The target was bacterial methylenetetrahydrofolate reductase, of which this sequence may be one domain: AAGMSYFITQPVYSKEKIKEVYEATKHLDIPLFIGIMPIASYNNSLFLHNEVPGIKMSEDVLNQFKAVKDDKEKTKELSLRLSKELIDTVHEYFNGLYLITPFQRIDYSLELAAYSKAITQNKEAIS

The starting binder was a nanobody (VHH), numbered sequentially along its chain: DVQLVESGGGLVQPGGSLRLSCAASESSFSDNNMAWYRQGPGEQRELVAVILSSGIPLYADSVKGRFTISRDNAKNMVYLLMSNLRPEDTAVYYCNRLPGEPWGQGTQVTVSS

In silico complex, binder last:
Amino acid sequence: AAGMSYFITQPVYSKEKIKEVYEATKHLDIPLFIGIMPIASYNNSLFLHNEVPGIKMSEDVLNQFKAVKDDKEKTKELSLRLSKELIDTVHEYFNGLYLITPFQRIDYSLELAAYSKAITQNKEAIS
Amino acid sequence: DVQLVESGGGLVQPGGSLRLSCAASESSFSDNNMAWYRQGPGEQRELVAVILSSGIPLYADSVKGRFTISRDNAKNMVYLLMSNLRPEDTAVYYCNRLPGEPWGQGTQVTVSS
Repeated sequence: AAGMSYFITQPVYSKEKIKEVYEATKHLDIPLFIGIMPIASYNNSLFLHNEVPGIKMSEDVLNQFKAVKDDKEKTKELSLRLSKELIDTVHEYFNGLYLITPFQRIDYSLELAAYSKAITQNKEAIS
Repeated sequence: DVQLVESGGGLVQPGGSLRLSCAASESSFSDNNMAWYRQGPGEQRELVAVILSSGIPLYADSVKGRFTISRDNAKNMVYLLMSNLRPEDTAVYYCNRLPGEPWGQGTQVTVSS
């Protein structure tokens, strides 16, 4: 197809990285989707922090996941809360969001999709 | 004066792989966001992949999962590893800053069925 290409970022885990991507790309006339992948477990957070170039977690985030590592429901609650904070920032700068499902945990992606849609609808109602 | 020299292109069969290299002569390389662009026959030049000065990559949806951009700031190099190549990836590939001008000669990639 001859349609316009879309760009997708590596998953972001801080507001500072979202702002960095914005500053680097704001002059480009391209559709850009910011990758959000919720952290599925403490082990997942360690892998991202230690093994994925360009991704670092704060000690506070790592400690929060460590504290709930044996409680799957609290882990999900933490992951979604952190992801929603990131989504808030994405919506300040970008129109596009790309949700990545961790380890086939589609329930995470469905909740975040609903959250993002609600933000977009509220902005349209207020504007 | 900044000079960007692309290399690594060639003829490859569909499904094959190539690694493109971009050598920069400028000492301020590590401060720049770098990108690979391509221009197919009769087409406009299009952005394919970006690597930010911090190392964060961005990919066009058409190449995500097949191409990998990377940089080596110590050597002033940018790379594009292309896997699972398709005939539609046939193009002259250019490396540049983002945004960037002027353009170099590029390196031809031909994916022949």

All structures, and all gains, losses and neutral effects described here, were computed rather than measured.

The first trial made the replacement Ile56Asn in CDR2 of the binder, where isoleucine lay against Lys17 in a target helix. By the model's reckoning, the variant bound about as well as the starting design, which was retained. Asn56 only grazed Lys17, suggesting that close nonpolar contact with this lysine contributed little.

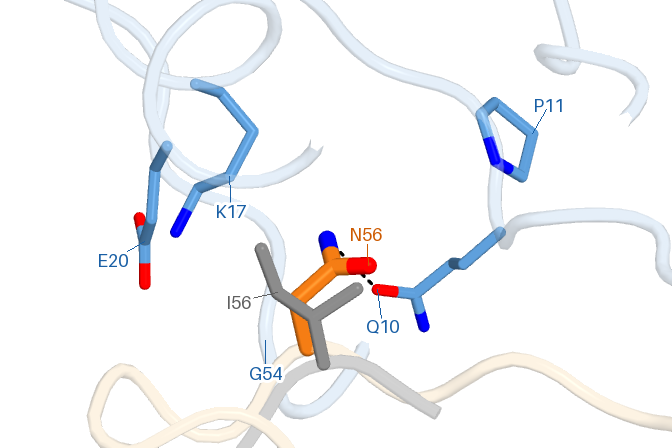
Ile56Asn is shown with the old side chain in gray, the new one in orange, and target residues including Lys17 and Glu20 in blue. The close-ups each come from a single predicted structure, whose polar contacts are dashed; the text follows the consensus of the predictions, so the two can differ.

The second trial tested Leu58Met in CDR2, where leucine rested on Thr9 in a target strand. The replacement was predicted to enhance affinity, and the variant became the best design so far. Met58 kept the Thr9 contact and also reached the target's Thr25 and Leu32. Its longer, unbranched side chain probably fitted more fully into the space between the target's strands and helix.

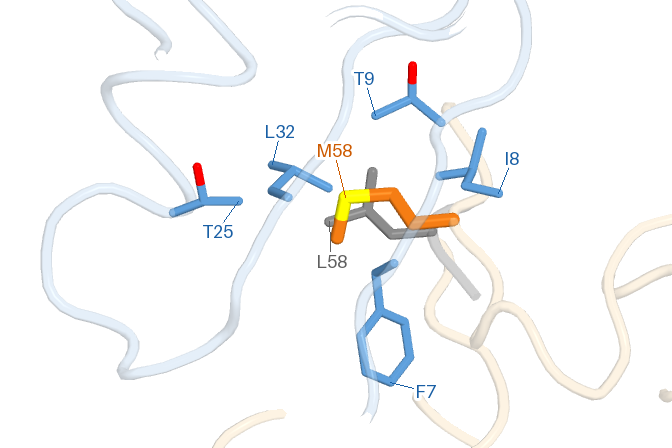
Leu58Met is shown with target residues Thr9, Thr25 and Leu32.

In the third trial, Gly55Thr added a side chain to a CDR2 residue that only brushed Gly54 in a target loop. The modelled binder probably held the target about as tightly as the best design so far, and the replacement was not kept. Thr55 was likewise in marginal contact with that glycine, so the added atoms apparently found little to engage.

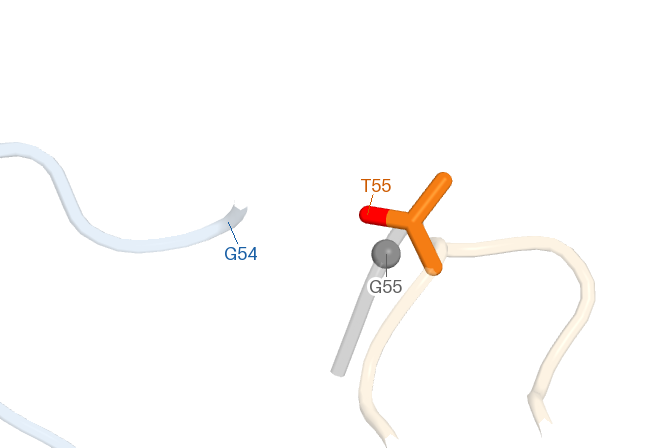
Gly55Thr is shown beside the target's Gly54.

The fourth trial, Met58Phe, put an aromatic ring in place of the methionine that touched the target's Thr9, Thr25 and Leu32. The prediction was a weaker binder, and Met58 stayed. Phe58 kept those contacts and added Phe7 and Ile30, but the binder's Leu52 lost its contact with the target's Val21. The rigid ring may have gained its new neighbors at the expense of the fit elsewhere in CDR2.

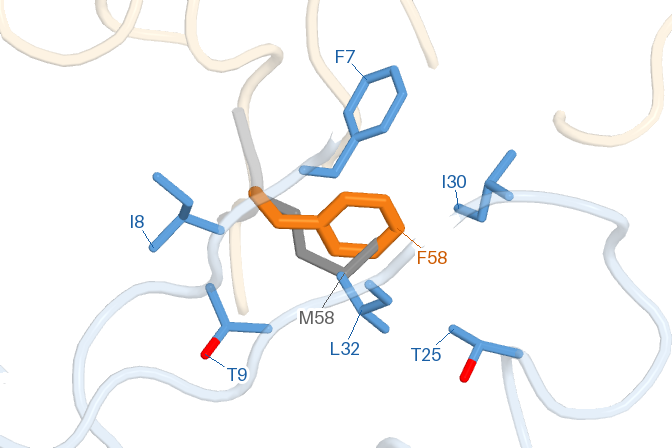
Met58Phe is shown with target residues Phe7, Thr9, Thr25, Ile30 and Leu32.

The fifth trial moved to CDR3 with Leu98Tyr, at a leucine that sat against Leu28 in a target loop. The model rated this variant a weaker binder than the best design so far, and it was dropped. Tyr98 still met Leu28, so the contacts alone did not explain the decline. A compact aliphatic side chain may have suited that surface better than a broad ring with a polar tip.

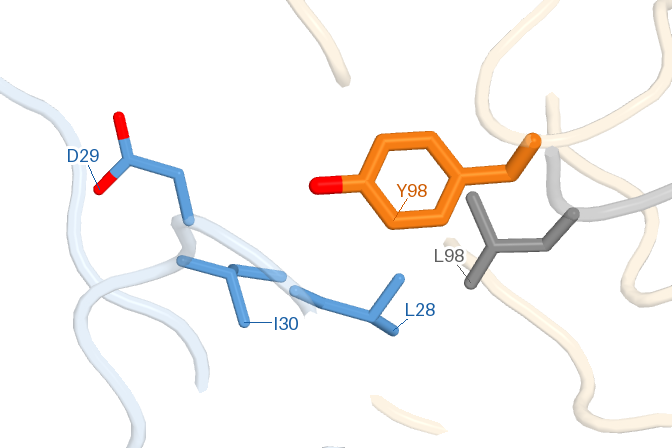
Leu98Tyr is shown with target residues Leu28, Asp29 and Ile30.

The sixth trial introduced Ser54Asp in CDR2, where the binder's serine formed a hydrogen bond with Glu20 in the target helix. This replacement was predicted to reduce affinity and was not carried forward. Asp54 formed a salt bridge with the target's Lys17 but also placed a negative charge close to Glu20. Repulsion between the carboxylates, along with the cost of shedding their water, probably outweighed the new attraction.

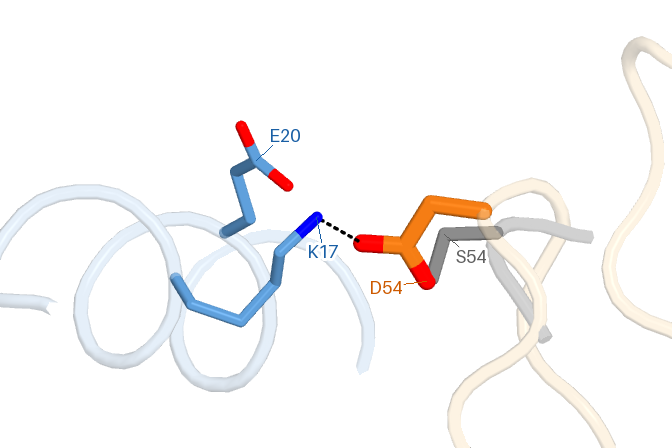
Ser54Asp is shown with target residues Lys17 and Glu20.

In the seventh trial, Leu98Lys put a positive charge at the CDR3 position that contacted the target's Leu28. In the prediction, this left the binder holding the target far less tightly, and Leu98 was retained. The variant could not be placed reliably on the target, so no new contacts could be assigned. Together with the tyrosine result, this suggested a preference for an aliphatic partner at Leu28, whose side chain cannot compensate a nearby charge.

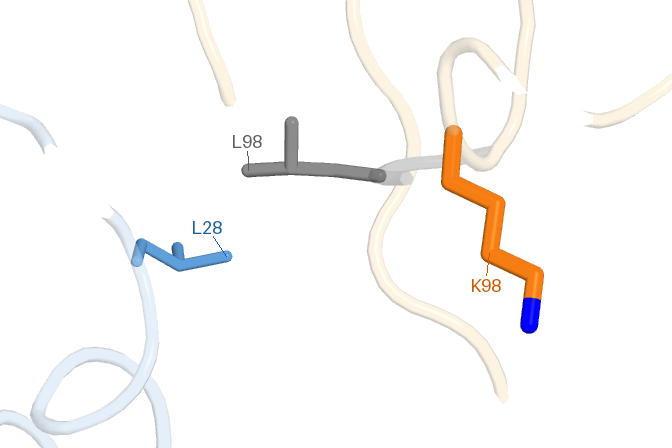
Leu98Lys, overlaid on the earlier design's pose, is shown with the target's Leu28.

The eighth trial tested Asn33Ala in CDR1, where asparagine made only glancing contact with Ala24 in the target helix. The result was a predicted loss of affinity, and the replacement was discarded. Ala33 had no consistent contact with the target. So faint an original contact hardly accounted for the loss, and the asparagine may also have helped to position the binder's own loops.

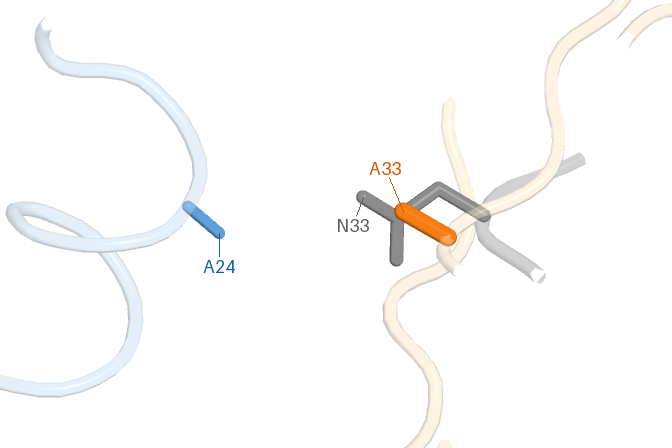
Asn33Ala is shown with the target's Ala24.

The ninth trial, Gly55Ile, placed a bulky nonpolar side chain at the CDR2 position that skimmed the target's Gly54. By the model's estimate, the variant was about as good a binder as the best design so far, which remained unchanged. Like threonine, Ile55 came only just within reach of that glycine. The position appeared to lie at the rim of the interface, where side-chain size and polarity mattered little.

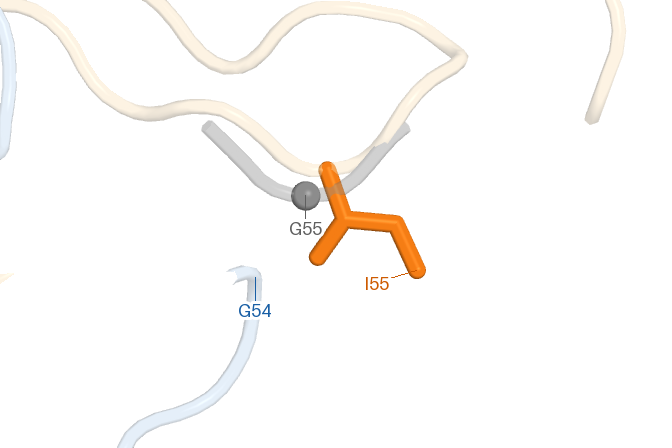
Gly55Ile is shown beside the target's Gly54.

In the tenth trial, Ser54Gly removed the binder hydroxyl that bonded to the target's Glu20. The replacement was predicted to roughly preserve affinity, and serine was kept. The binder's new glycine made only faint contact with Lys17 and Glu20. The hydrogen bond therefore seemed dispensable, which supported the inference that aspartate had been penalized mainly for its charge.

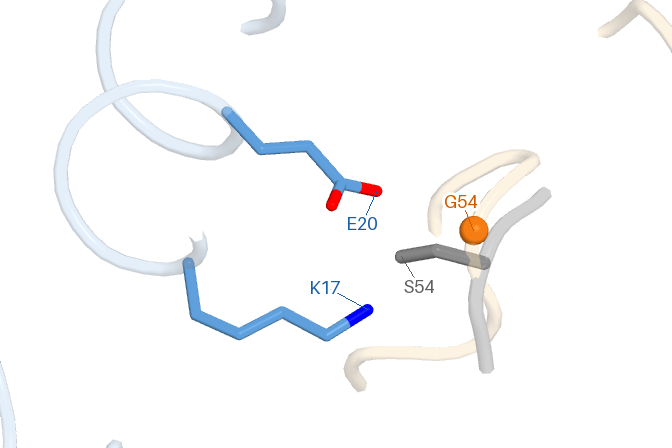
Ser54Gly is shown with target residues Lys17 and Glu20.

The eleventh trial made the replacement Pro99Glu in CDR3, at a proline with no lasting contact with the target. The modelled variant probably bound more tightly, and it became the best design so far, carrying both Met58 and Glu99. The glutamate formed a hydrogen bond with the target's His27 and lay against Leu28. Its length plausibly allowed the nonpolar stem to meet the leucine while the polar end reached the histidine, although freeing the backbone from proline may also have helped.

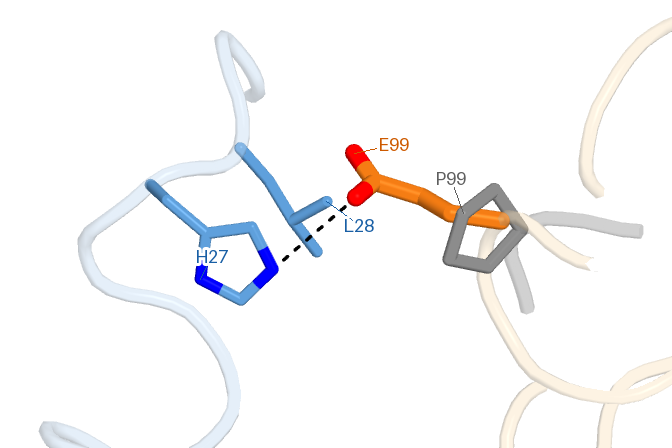
Pro99Glu is shown with target residues His27 and Leu28.

The twelfth trial tested Pro57Ala in CDR2, where proline rested against the target's Gln10 and shared a backbone-to-backbone hydrogen bond with it. The prediction was a stronger binder, and Ala57 joined Met58 and Glu99 in the best design so far. Alanine gave up the ring contact but kept that bond, and its backbone formed a further hydrogen bond to Gln10. Unlike proline, alanine has a backbone NH to donate, which probably explained the gain.

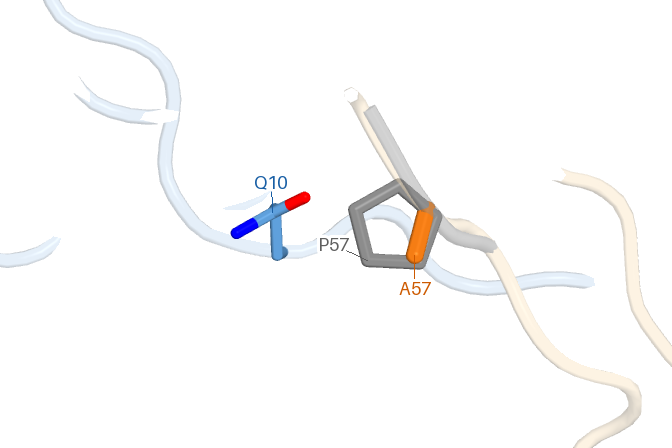
Pro57Ala is shown with the target's Gln10.

In the thirteenth trial, Asn33Phe enlarged the CDR1 residue that lightly touched the target's Ala24. The model judged the variant a much weaker binder than the best design so far, and it was set aside. Phe33 pressed against Ala24, but contacts were lost between the binder's Leu52 and the target's Val21, and between the binder's Glu99 and the target's Leu28. The ring may have acted as a wedge, holding CDR2 and CDR3 away from the target.

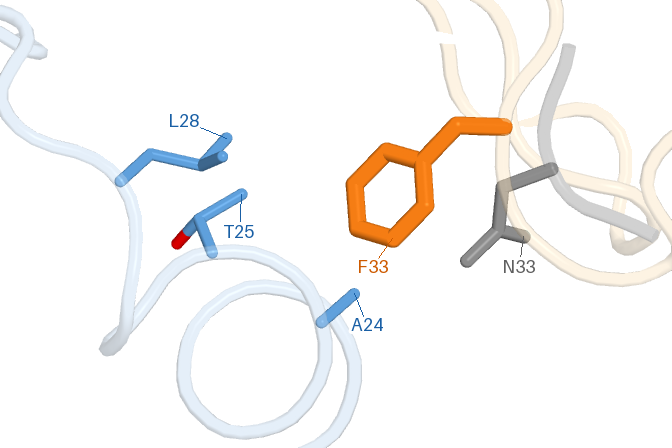
Asn33Phe is shown with target residues Ala24, Thr25 and Leu28.

The fourteenth trial, Met58Asn, put a short polar side chain in place of the CDR2 methionine lying among the target's Thr9, Thr25 and Leu32. The replacement was predicted to reduce affinity sharply and was not adopted. No dependable bound arrangement emerged for the variant. Asparagine was probably too short and polar for this site, which appeared to favor a nonpolar side chain with more reach than leucine and more flexibility than phenylalanine.

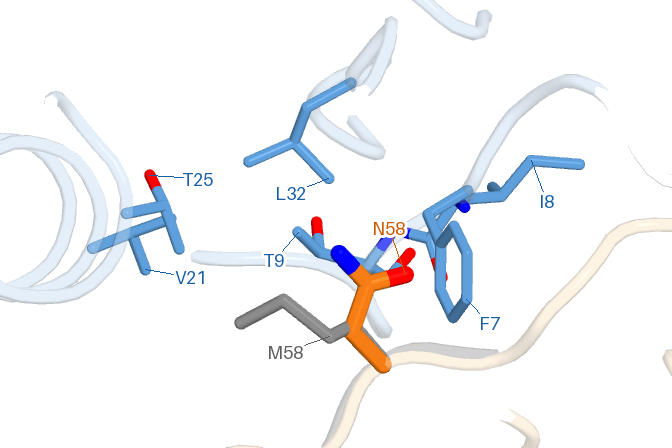
Met58Asn, overlaid on the earlier design's pose, is shown with target residues including Thr9, Thr25 and Leu32.

The fifteenth trial introduced Asn33Tyr at the CDR1 position bordering the target's Ala24. According to the prediction, the binder then held the target far less tightly, so Asn33 remained. Tyr33 made close contact with Ala24, and the contacts alone did not explain the size of the loss. With both aromatic replacements faring much worse and alanine also worse, the site seemed to suit a medium-sized residue such as the original asparagine.

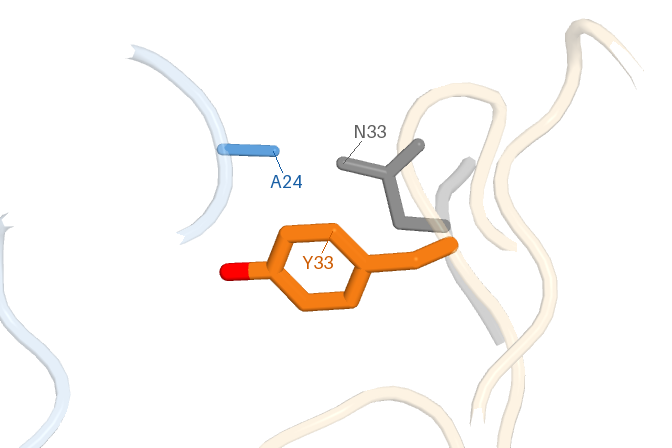
Asn33Tyr is shown with the target's Ala24.

The sixteenth trial tested Ile56Val in CDR2, where isoleucine by then contacted both Lys17 and Val21 of the target. The predicted effect was about neutral, and the best design so far was retained. The shorter Val56 kept the Lys17 contact but no longer reached Val21. As with asparagine in the first trial, this suggested that the side-chain contacts of position 56 contributed little.

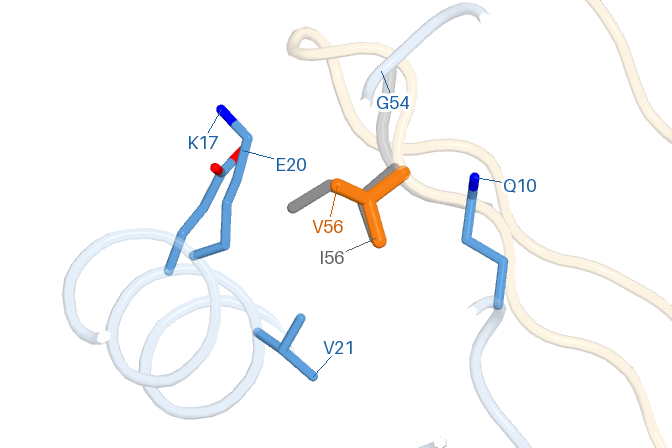
Ile56Val is shown with target residues including Lys17 and Val21.

The best design overall came from the twelfth trial and combined Pro57Ala, Leu58Met and Pro99Glu. It was predicted to bind far better than the starting design, although its modelled interface carried only moderate confidence. Its sequence was: DVQLVESGGGLVQPGGSLRLSCAASESSFSDNNMAWYRQGPGEQRELVAVILSSGIAMYADSVKGRFTISRDNAKNMVYLLMSNLRPEDTAVYYCNRLEGEPWGQGTQVTVSS

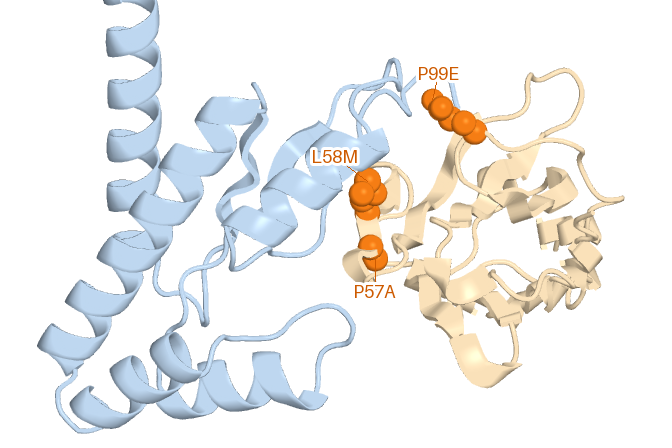
The final complex is shown with the target in pale blue, the binder in pale orange, and the side chains that differ from the start as orange spheres.

Taken together, the predictions favored a binder that ran alongside the target's Tyr6 to Gln10 segment, with backbone hydrogen bonds from binder Ala57, Tyr59 and Asp61 to target Gln10, Ile8 and Tyr6, respectively. Position 57 did better with alanine than proline, probably because of its free backbone NH. Position 58 favored a long, flexible, nonpolar methionine against the target's Thr9, Thr25 and Leu32. Further contacts, never varied in these trials, came from binder Leu47 and Ala60 on target Phe7, Lys64 on Ile8, and Leu52 on Glu20, Val21 and Ala24.

In CDR3, the predictions favored aliphatic leucine at position 98 and glutamate over proline at position 99, both against the target's Leu28. The hydrogen bond from Glu99 to His27 was absent from the final model, making it a less certain requirement. In CDR1, asparagine was the best residue tried at position 33. Binder positions 55 and 56 tolerated every replacement tested, and position 54 accepted a small, uncharged serine or glycine.

The predictions argued against a negative charge at binder position 54 near the target's Glu20, lysine at 98, a short polar side chain at 58, alanine at 33, and aromatic rings at 33, 58 or 98, even where a ring gained contacts of its own.